Nanobody mutations against a peptidyl-prolyl cis-trans isomerase

Target, a peptidyl-prolyl cis-trans isomerase: MADEQLPTGWEKRLSRSTGQHYYLNVYTKESQWDVPDKPAEPVSSSGPEQVQCSHLLVKHKDSRRPSSWREENITRTKDEALELVKSYREQIVQGKASFADLASKYSDCSSAKRGGDLGSFKRGAMQKPFEEASFALKVGELSEPVFTDSGVHIILRTV

Starting nanobody: QVQLQESGGGLVQAGGSLRLSCAASGGTISDYAMGWFRQAPGKEREFVAASSWDGGSTYYADSVRGRFTISRDNAKNTVYLEMNSLKPEDTAVYYCAALLPDVHNGVQEGHYDFWGQGTQVTVSS

Predicted starting complex, target first:
Amino acid sequence: MADEQLPTGWEKRLSRSTGQHYYLNVYTKESQWDVPDKPAEPVSSSGPEQVQCSHLLVKHKDSRRPSSWREENITRTKDEALELVKSYREQIVQGKASFADLASKYSDCSSAKRGGDLGSFKRGAMQKPFEEASFALKVGELSEPVFTDSGVHIILRTV
Amino acid sequence: QVQLQESGGGLVQAGGSLRLSCAASGGTISDYAMGWFRQAPGKEREFVAASSWDGGSTYYADSVRGRFTISRDNAKNTVYLEMNSLKPEDTAVYYCAALLPDVHNGVQEGHYDFWGQGTQVTVSS
């Protein structure tokens, strides 16, 4: 066992808490207990550690907080909110409007004043459906409609 | 609009404890993600702790995890930061902050809309 060669990108380390050896991916800093049998991947197995996204939120009457800078008492239904989000998404996809422009005008989130920019975030920062969708996007990719307790979103990953 | 006022700062010996309070008025803390930040002399403001609007999720900076605890008392409309095992490097002005959470759990600096005046914490060696 002592003479085992490791695939490229792995380092054998000693756990102070358990006294057992583990294997560190030197690129991502992730570790595992099992001896690796393939070169370390330079990207995390769980995806990026951090993303930067923008979003456009359309709230509805059943949103957790059915008010926004645009409208004190939001009365549209969830289906109507979805149709609005689909319309905005289509305009962006067709190149008829920019994401930032539509978010600035129509998003029910306070991030509208920043063109929908939410900045960078790690897992744990956002509502779970939003997080899952955000971390599944490639840089530059625009999501399908995403539902959370806040309403219906489209998400653009910018970093 | 919500207004925030911190209290409970002061001078404490290393290894000691303090509890900071953040009293809210003009708004109800159960509508907000709440956070604590700090700024030491000559340094940028840094994140300390955050609590989701429903109190169900908390997040801590690595430097304070296990020593500090954020909590809420909705009846008093007040957020607390329990600070234990204090170190000289915890010396800073501590700020309470609030965010209307359309998507956030309140863990990100720069997205908080409302800020308190700050309270000084000084930890002597």
């Amino acid at each position: 066992m002592a003479d085992e060669q490791l695939p490229t990108g792995w380092e054998k380390r000693l756990s102070r808490s358990t006294g057992q050896h583990y294997y560190l991916n030197v690129y991502t800093k992730e570790s595992q207990w099992d001896v690796p049998d393939k070169p370390a991947e330079p990207v995390s197995s769980s995806g990026p550690e951090q993303v930067q996204c923008s979003h456009l939120l359309v709230k509805h009457k059943d949103s957790r907080r059915p008010s926004s800078w645009r409208e004190e008492n939001i009365t549209r239904t969830k289906d109507e909110a979805l149709e609005l989000v689909k319309s905005y998404r289509e305009q962006i996809v067709q190149g008829k409007a920019s994401f930032a422009d539509l978010a600035s005008k129509y998003s029910d989130c306070s991030s509208a004043k920043r063109g929908g920019d939410l900045g960078s975030f790690k897992r744990g920062a956002m509502q779970k459906p939003f997080e899952e969708a955000s971390f599944a996007l490639k840089v530059g990719e625009l999501s399908e409609p995403v539902f959370t307790d806040s309403g219906v979103h489209i998400i653009l990953r910018t970093v | 609009q919500v207004q925030l006022q911190e209290s409970g700062g002061g001078l404490v010996q290393a290894g000691g404890s303090l509890r900071l309070s953040c009293a809210a008025s003009g708004g109800t803390i159960s509508d907000y993600a709440m956070g604590w930040f700090r700024q030491a002399p000559g340094k940028e403001r840094e994140f300390v702790a955050a609590s989701s609007w429903d109190g169900g999720s908390t997040y801590y900076a690595d430097s304070v995890r296990g020593r500090f605890t954020i909590s809420r008392d909705n009846a008093k409309n007040t957020v607390y930061l329990e600070m234990n095992s204090l170190k000289p490097e915890d010396t800073a002005v501590y700020y309470c902050a609030a965010l209307l959470p359309d998507v956030h759990n309140g863990v990100q600096e720069g997205h908080y809309d409302f800020w308190g005046q700050g309270t000084q914490v000084t930890v002597s060696s």

The target site combined a basic patch (K59, R64, R65), a largely hydrophobic pocket (H55, L57, L118, M126, F130, H153), a loop running through G124, A125, M126 and Q127, and a helix carrying K113 and R114. Both chains are numbered sequentially, not by an antibody scheme. All structures and effects here are predictions from a structural model, plausible but not verified by experiment.

The starting nanobody engaged mainly through CDR3. Its D102 formed a salt bridge with target K59, V103 sat in the pocket, and N105 hydrogen bonded to the loop backbone. Binder H111 lay against target R114 and L118, and binder D113 paired with target K113. Each design was made from, and compared with, the best one so far, called the parent.

The first design changed S to N at position 57, in CDR2, and predicted binding was essentially unchanged. Neither side chain kept a steady contact with the target, so the longer amide apparently had nothing to bond with in this pose. The mutation was not kept.

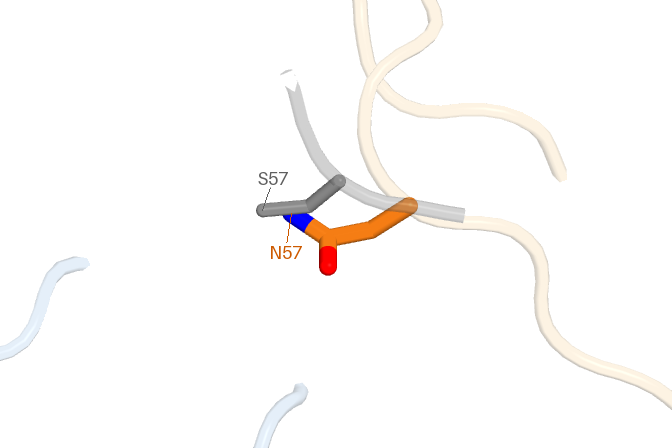
S to N at position 57, with no target residue near enough to draw; close-ups show the old side chain in gray, the new in orange and target residues in blue. Each close-up shows one of several predicted models, with close polar atoms joined by dashes; a bond that most other predictions lack is treated as absent in the text.

Mutating Q to H at position 108 together with H to F at position 111, both in CDR3, gave a poorer predicted binder. In the parent, Q108 grazed target K122 and A125, while H111 rested on target R114 and L118. The mutant could not be placed reliably on the target, and the loss could not be assigned to either mutation. The pair was dropped.

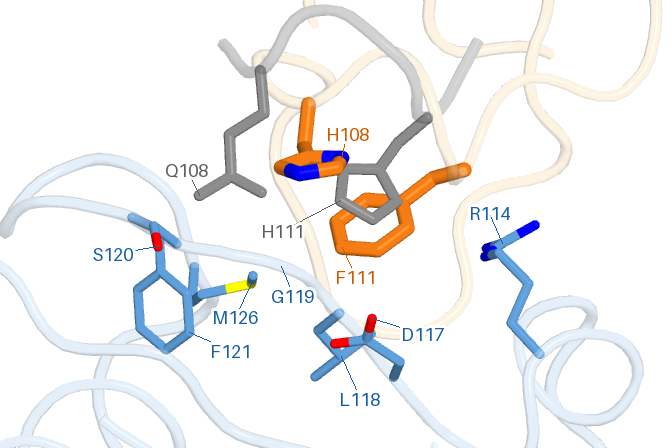
Q to H at position 108 and H to F at position 111, with target R114, L118, G119, S120 and F121.

P to D at position 101, in CDR3, was predicted to improve binding. The proline's backbone had hydrogen bonded to target R64, whereas the aspartate made no lasting contact, and binder D102 also lost its contact with target C109. Direct contacts therefore did not explain the gain, although extra negative charge may have suited the nearby basic patch. This design became the parent.

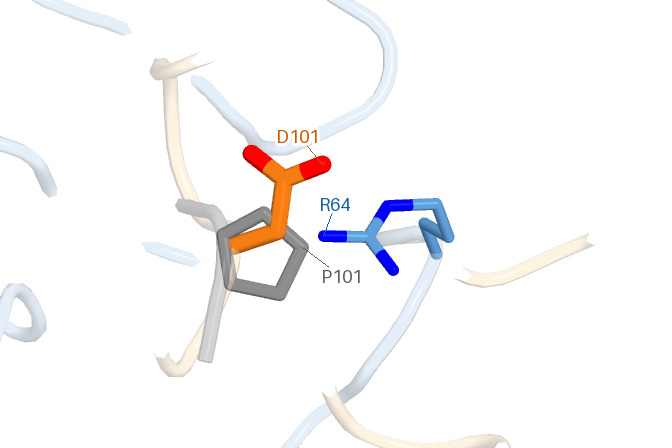
P to D at position 101, beside target R64.

Changing D to I at position 101 was expected to reduce affinity. The isoleucine only brushed target R64 and S150. Further along CDR3, N105 and Q108 lost hydrogen bonds to the backbone of target G124 and S120, and V107 left target A125. A branched, uncharged side chain probably suited this basic neighborhood less well, and D101 stayed.

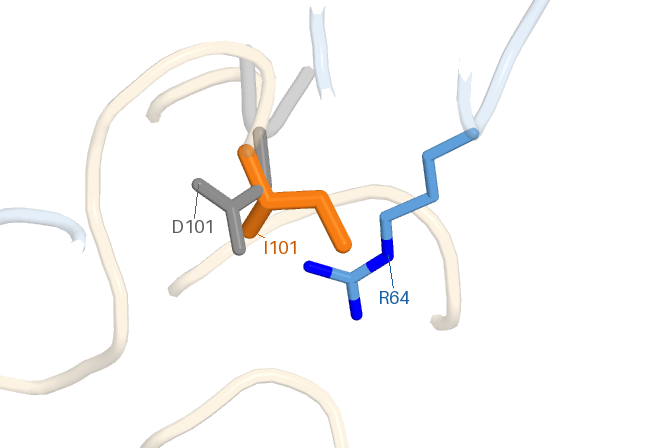
D to I at position 101, beside target R64.

The next design combined S to N at position 57 with Q to H at position 108, and was a better predicted binder. The pose shifted, and binder N57 now hydrogen bonded to the backbone of target G124 and M126, a natural role for an amide. Binder Q108 had bonded to the backbone of target S120 and touched F121, while H108 lay against target G119.

In the new pose, binder N105 traded its bond to target G124 for bonds to the L118 and S120 backbone. Binder D102 regained target C109, and both D102 and V103 lost backbone bonds to target Q127. Neither mutation had been tried alone on this parent, so the credit belonged to the pair, and both were carried forward.

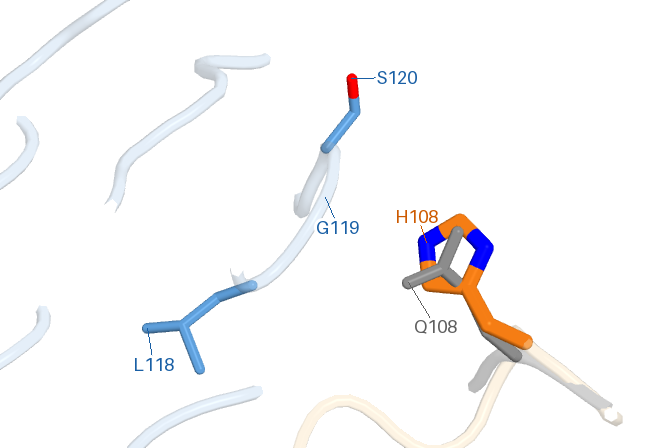
Q to H at position 108, with target L118, G119 and S120 and the old binder overlaid on the new pose.

Y to F at position 59, in CDR2, along with D to Y at position 102, was predicted to impair binding severely. Binder Y59 had rested on target A125. Binder D102 had formed salt bridges with target K59 and R65, touched L57 and C109, and bonded through its backbone to S150. No dependable pose emerged for the mutant. Losing the charge was a plausible cause, but the two mutations could not be separated, and neither was kept.

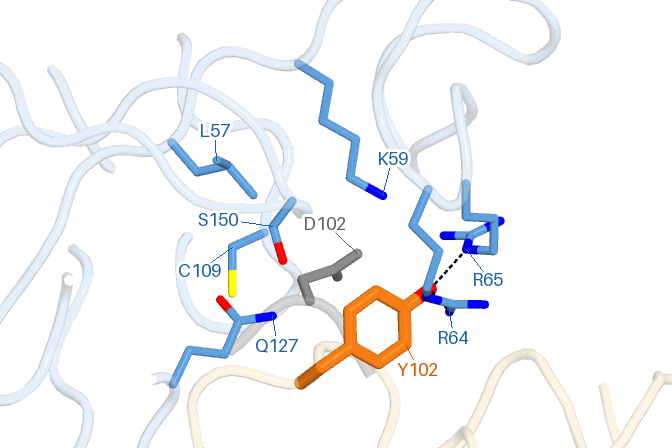
D to Y at position 102, with target L57, K59, R64, R65 and S150.

A lone mutation of D to F at position 102 made a far poorer predicted binder, again without a reliable pose. A phenyl ring cannot replace a carboxylate's salt bridges to target K59 and R65, which suggested that those bridges helped anchor CDR3. The parent was retained.

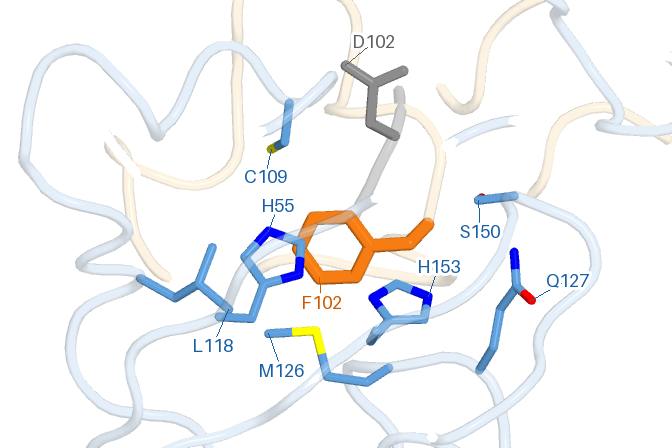
D to F at position 102, with target H55, L118, M126, Q127 and H153.

H to F at position 111, this time alone, was expected to reduce affinity. The phenylalanine still lay on target R114 and L118 and also reached D117 and G119, but it lacked the histidine's hydrogen bond to R114. Binder V103 gained contact with target H153, while N57 lost its bonds to the target loop and N105 its bond to target L118. A ring able to hydrogen bond seemed to matter more than broader contact, and H111 stayed.

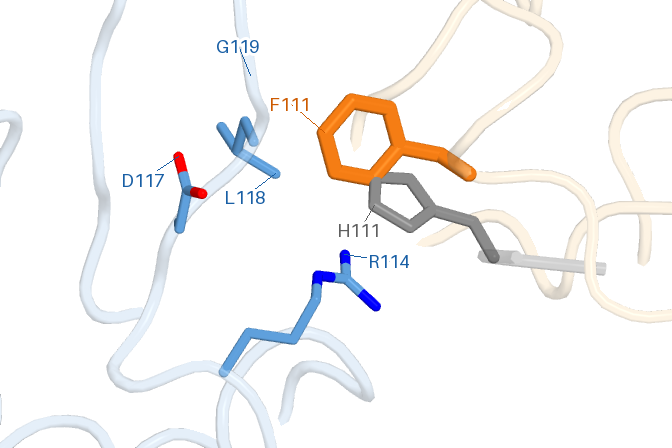
H to F at position 111, with target R114, D117, L118 and G119.

With Y to T at position 59, the design was a better predicted binder. The tyrosine had pressed against target A125, whereas the threonine only skimmed it. No new contact accounted for the gain, though a smaller side chain may have fitted more easily beside the target loop. T59 was carried forward.

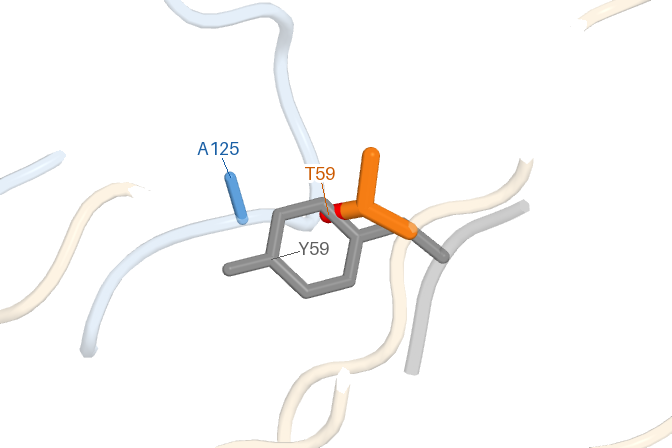
Y to T at position 59, beside target A125.

Mutating D to L at position 102 was predicted to impair binding greatly. The aspartate had been bridging to target K59, R64 and R65. In a shifted pose, the leucine lay instead among target L118, M126, Q127 and F130, where a hydrophobic side chain would be at home. Binder D101 took over salt bridges to target K59 and R64, and H104 gained a backbone bond to target A125, but N57 lost its hold on target G124 and A125. The new contacts apparently did not compensate, and the mutation was discarded.

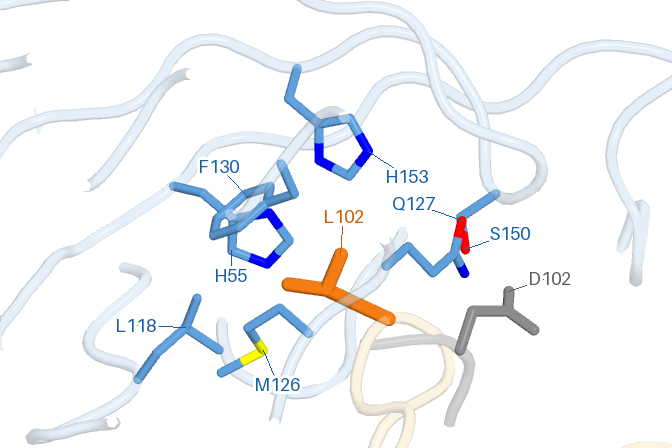
D to L at position 102, with target H55, L118, M126, Q127 and F130.

H to G at position 104, in CDR3, was expected to enhance affinity. Both residues made only glancing contact with target A125 and M126, but the neighboring binder N105 gained hydrogen bonds to the A125 backbone, including one from its own backbone. Glycine's flexibility may have let CDR3 settle against the target loop. This design became the parent.

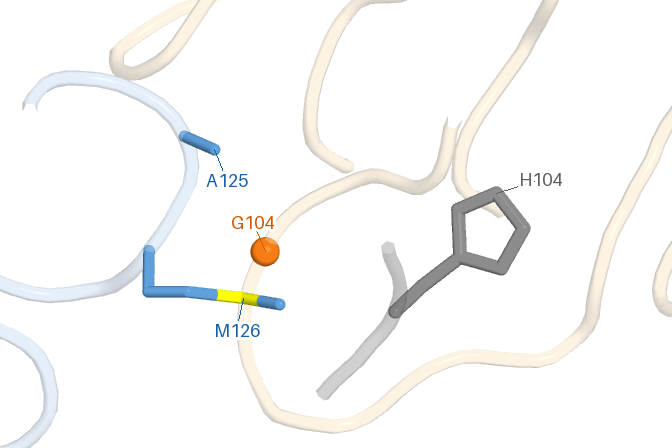
H to G at position 104, with target A125 and M126 and the old binder overlaid on the new pose.

On this parent, D to Y at position 102 gave a poorer predicted binder. The tyrosine leaned on target L118, giving up the salt bridges to K59, R64 and R65, the contact with L57 and the backbone bond to S150. Binder D101 picked up target K59 but lost its bond to R64, and V103 lost its backbone bond to target Q127. Again the neighboring aspartate seemed an incomplete substitute, and D102 stayed.

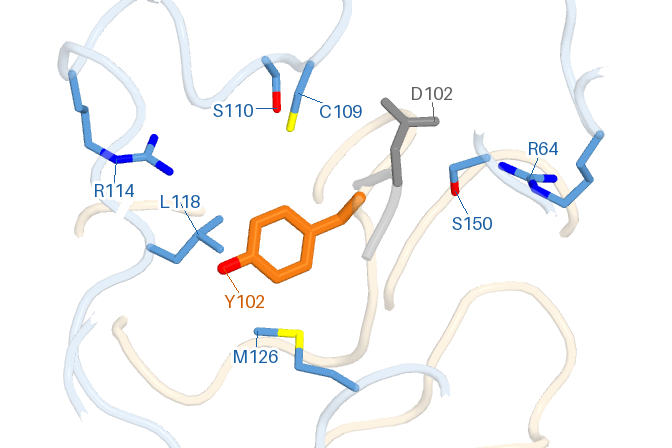
D to Y at position 102, with target R64, C109, L118 and S150.

Pairing D to W at position 31, in CDR1, with D to L at position 102 was expected to reduce affinity sharply. Binder D31 had lain against target R65, so both mutations removed acids facing the basic patch, and the resulting pose was uncertain. L102 alone had already been very unfavorable on an earlier parent, leaving the effect of W31 unknown. Neither was kept.

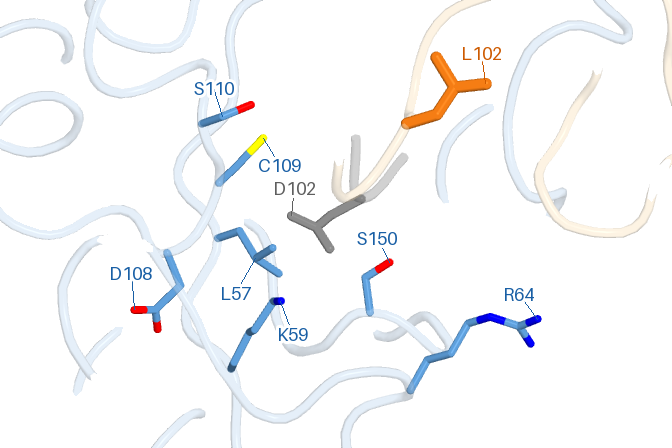
D to L at position 102, with target L57, K59, R64, C109 and S150.

L to F at position 99, in CDR3, left predicted binding about the same. The leucine had just grazed target S110 and the phenylalanine made no steady contact, although binder D102 gained a backbone bond to target Q127. This side chain appeared to contribute little to the interface, and L99 remained.

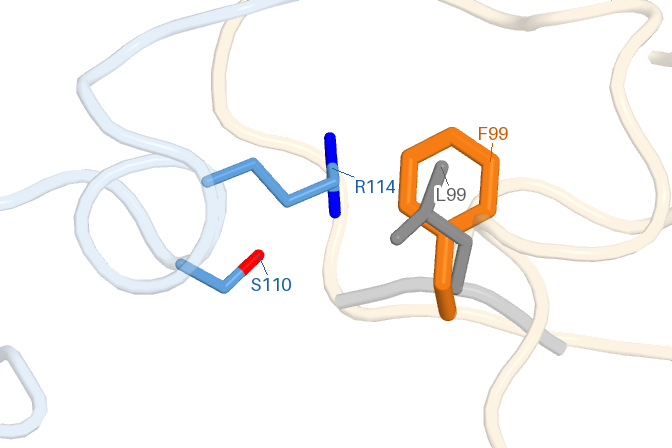
L to F at position 99, with target S110 and R114.

Changing N to K at position 57 produced a much poorer predicted binder. The asparagine had nestled against target G124, A125 and M126 and bonded to the G124 and M126 backbone, while the lysine hardly reached them. Binder V103 lost its bond to target Q127, and N105 shifted its bonds from target A125 to L118 and S120. A long, charged side chain probably could not reproduce the short amide's geometry, so N57 stayed.

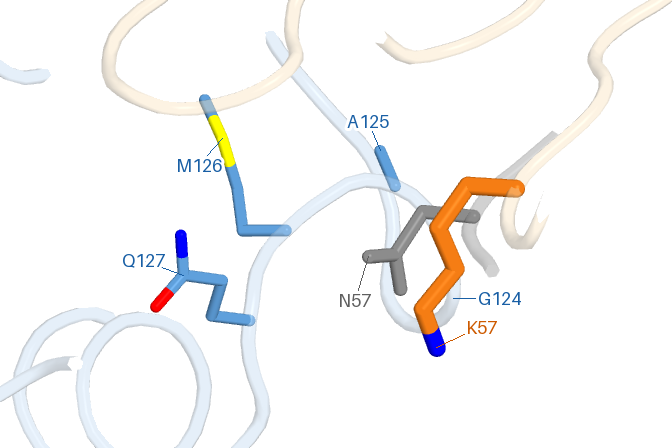
N to K at position 57, with target G124, A125, M126 and Q127.

T to Y at position 59 was predicted to impair binding strongly. The restored ring covered target G124 and A125, while binder N57 lost its bond to G124 and its contact with A125. The tyrosine may have competed with N57 for the same stretch of loop, consistent with the earlier preference for threonine. T59 was retained.

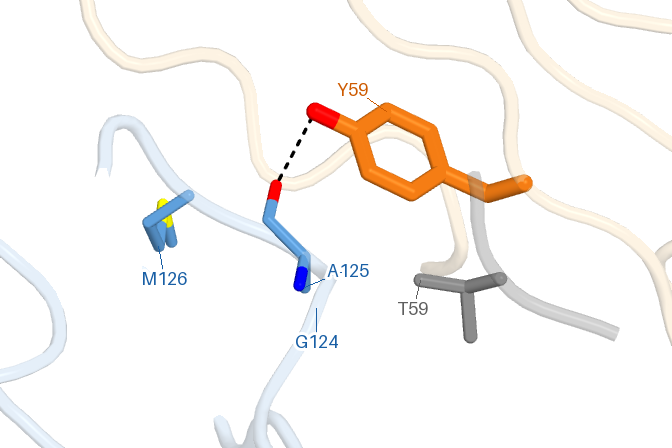
T to Y at position 59, with target G124, A125 and M126.

G to D at position 55, in CDR2, was expected to reduce affinity substantially. Neither residue held a contact with the target, yet binder N57 lost its bonds to target G124 and M126, and N105 lost a bond to target A125. The effect was presumably indirect, with glycine allowing a CDR2 turn that positioned N57. The mutation was not kept.

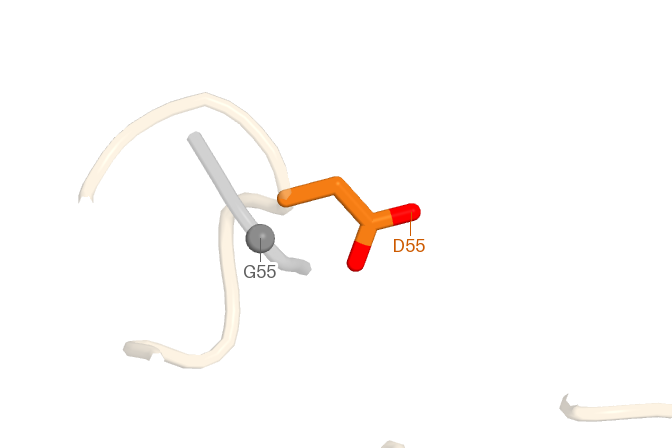
G to D at position 55, with no target residue near enough to draw.

The best design overall was the one that introduced G104, and it carried N57, T59, D101, G104 and H108. It was a far better predicted binder than the starting nanobody, with a confidently modelled interface.

Final nanobody: QVQLQESGGGLVQAGGSLRLSCAASGGTISDYAMGWFRQAPGKEREFVAASSWDGGNTTYADSVRGRFTISRDNAKNTVYLEMNSLKPEDTAVYYCAALLDDVGNGVHEGHYDFWGQGTQVTVSS

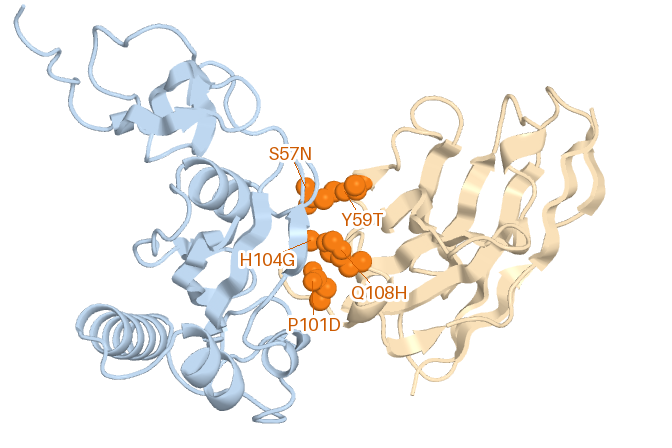
The final complex, with the target in pale blue, the binder in pale orange and side chains that differ from the start as orange spheres.

Overall, the predictions favored an aspartate at binder position 102 to meet target K59, R64 and R65, with another beside it at 101. They favored a short amide at binder position 57 for the backbone of target G124 and M126, introduced together with H108, which finally lay along target G119 and S120. At binder position 111, they preferred histidine, able to hydrogen bond to target R114. Binder V103 in the hydrophobic pocket, N105 on target A125, and the salt bridges from D113 and framework D62 to target K113 and K122 also carried the final interface, although none was mutated.

Around these contacts, the predictions favored small residues in the binder: glycine at 55 and 104, and threonine at 59. They disfavored aromatic or aliphatic replacements at 102, isoleucine at 101, phenylalanine at 111, lysine at 57, tyrosine at 59 and aspartate at 55. Added hydrophobic contact did not make up for lost salt bridges or hydrogen bonds in these models.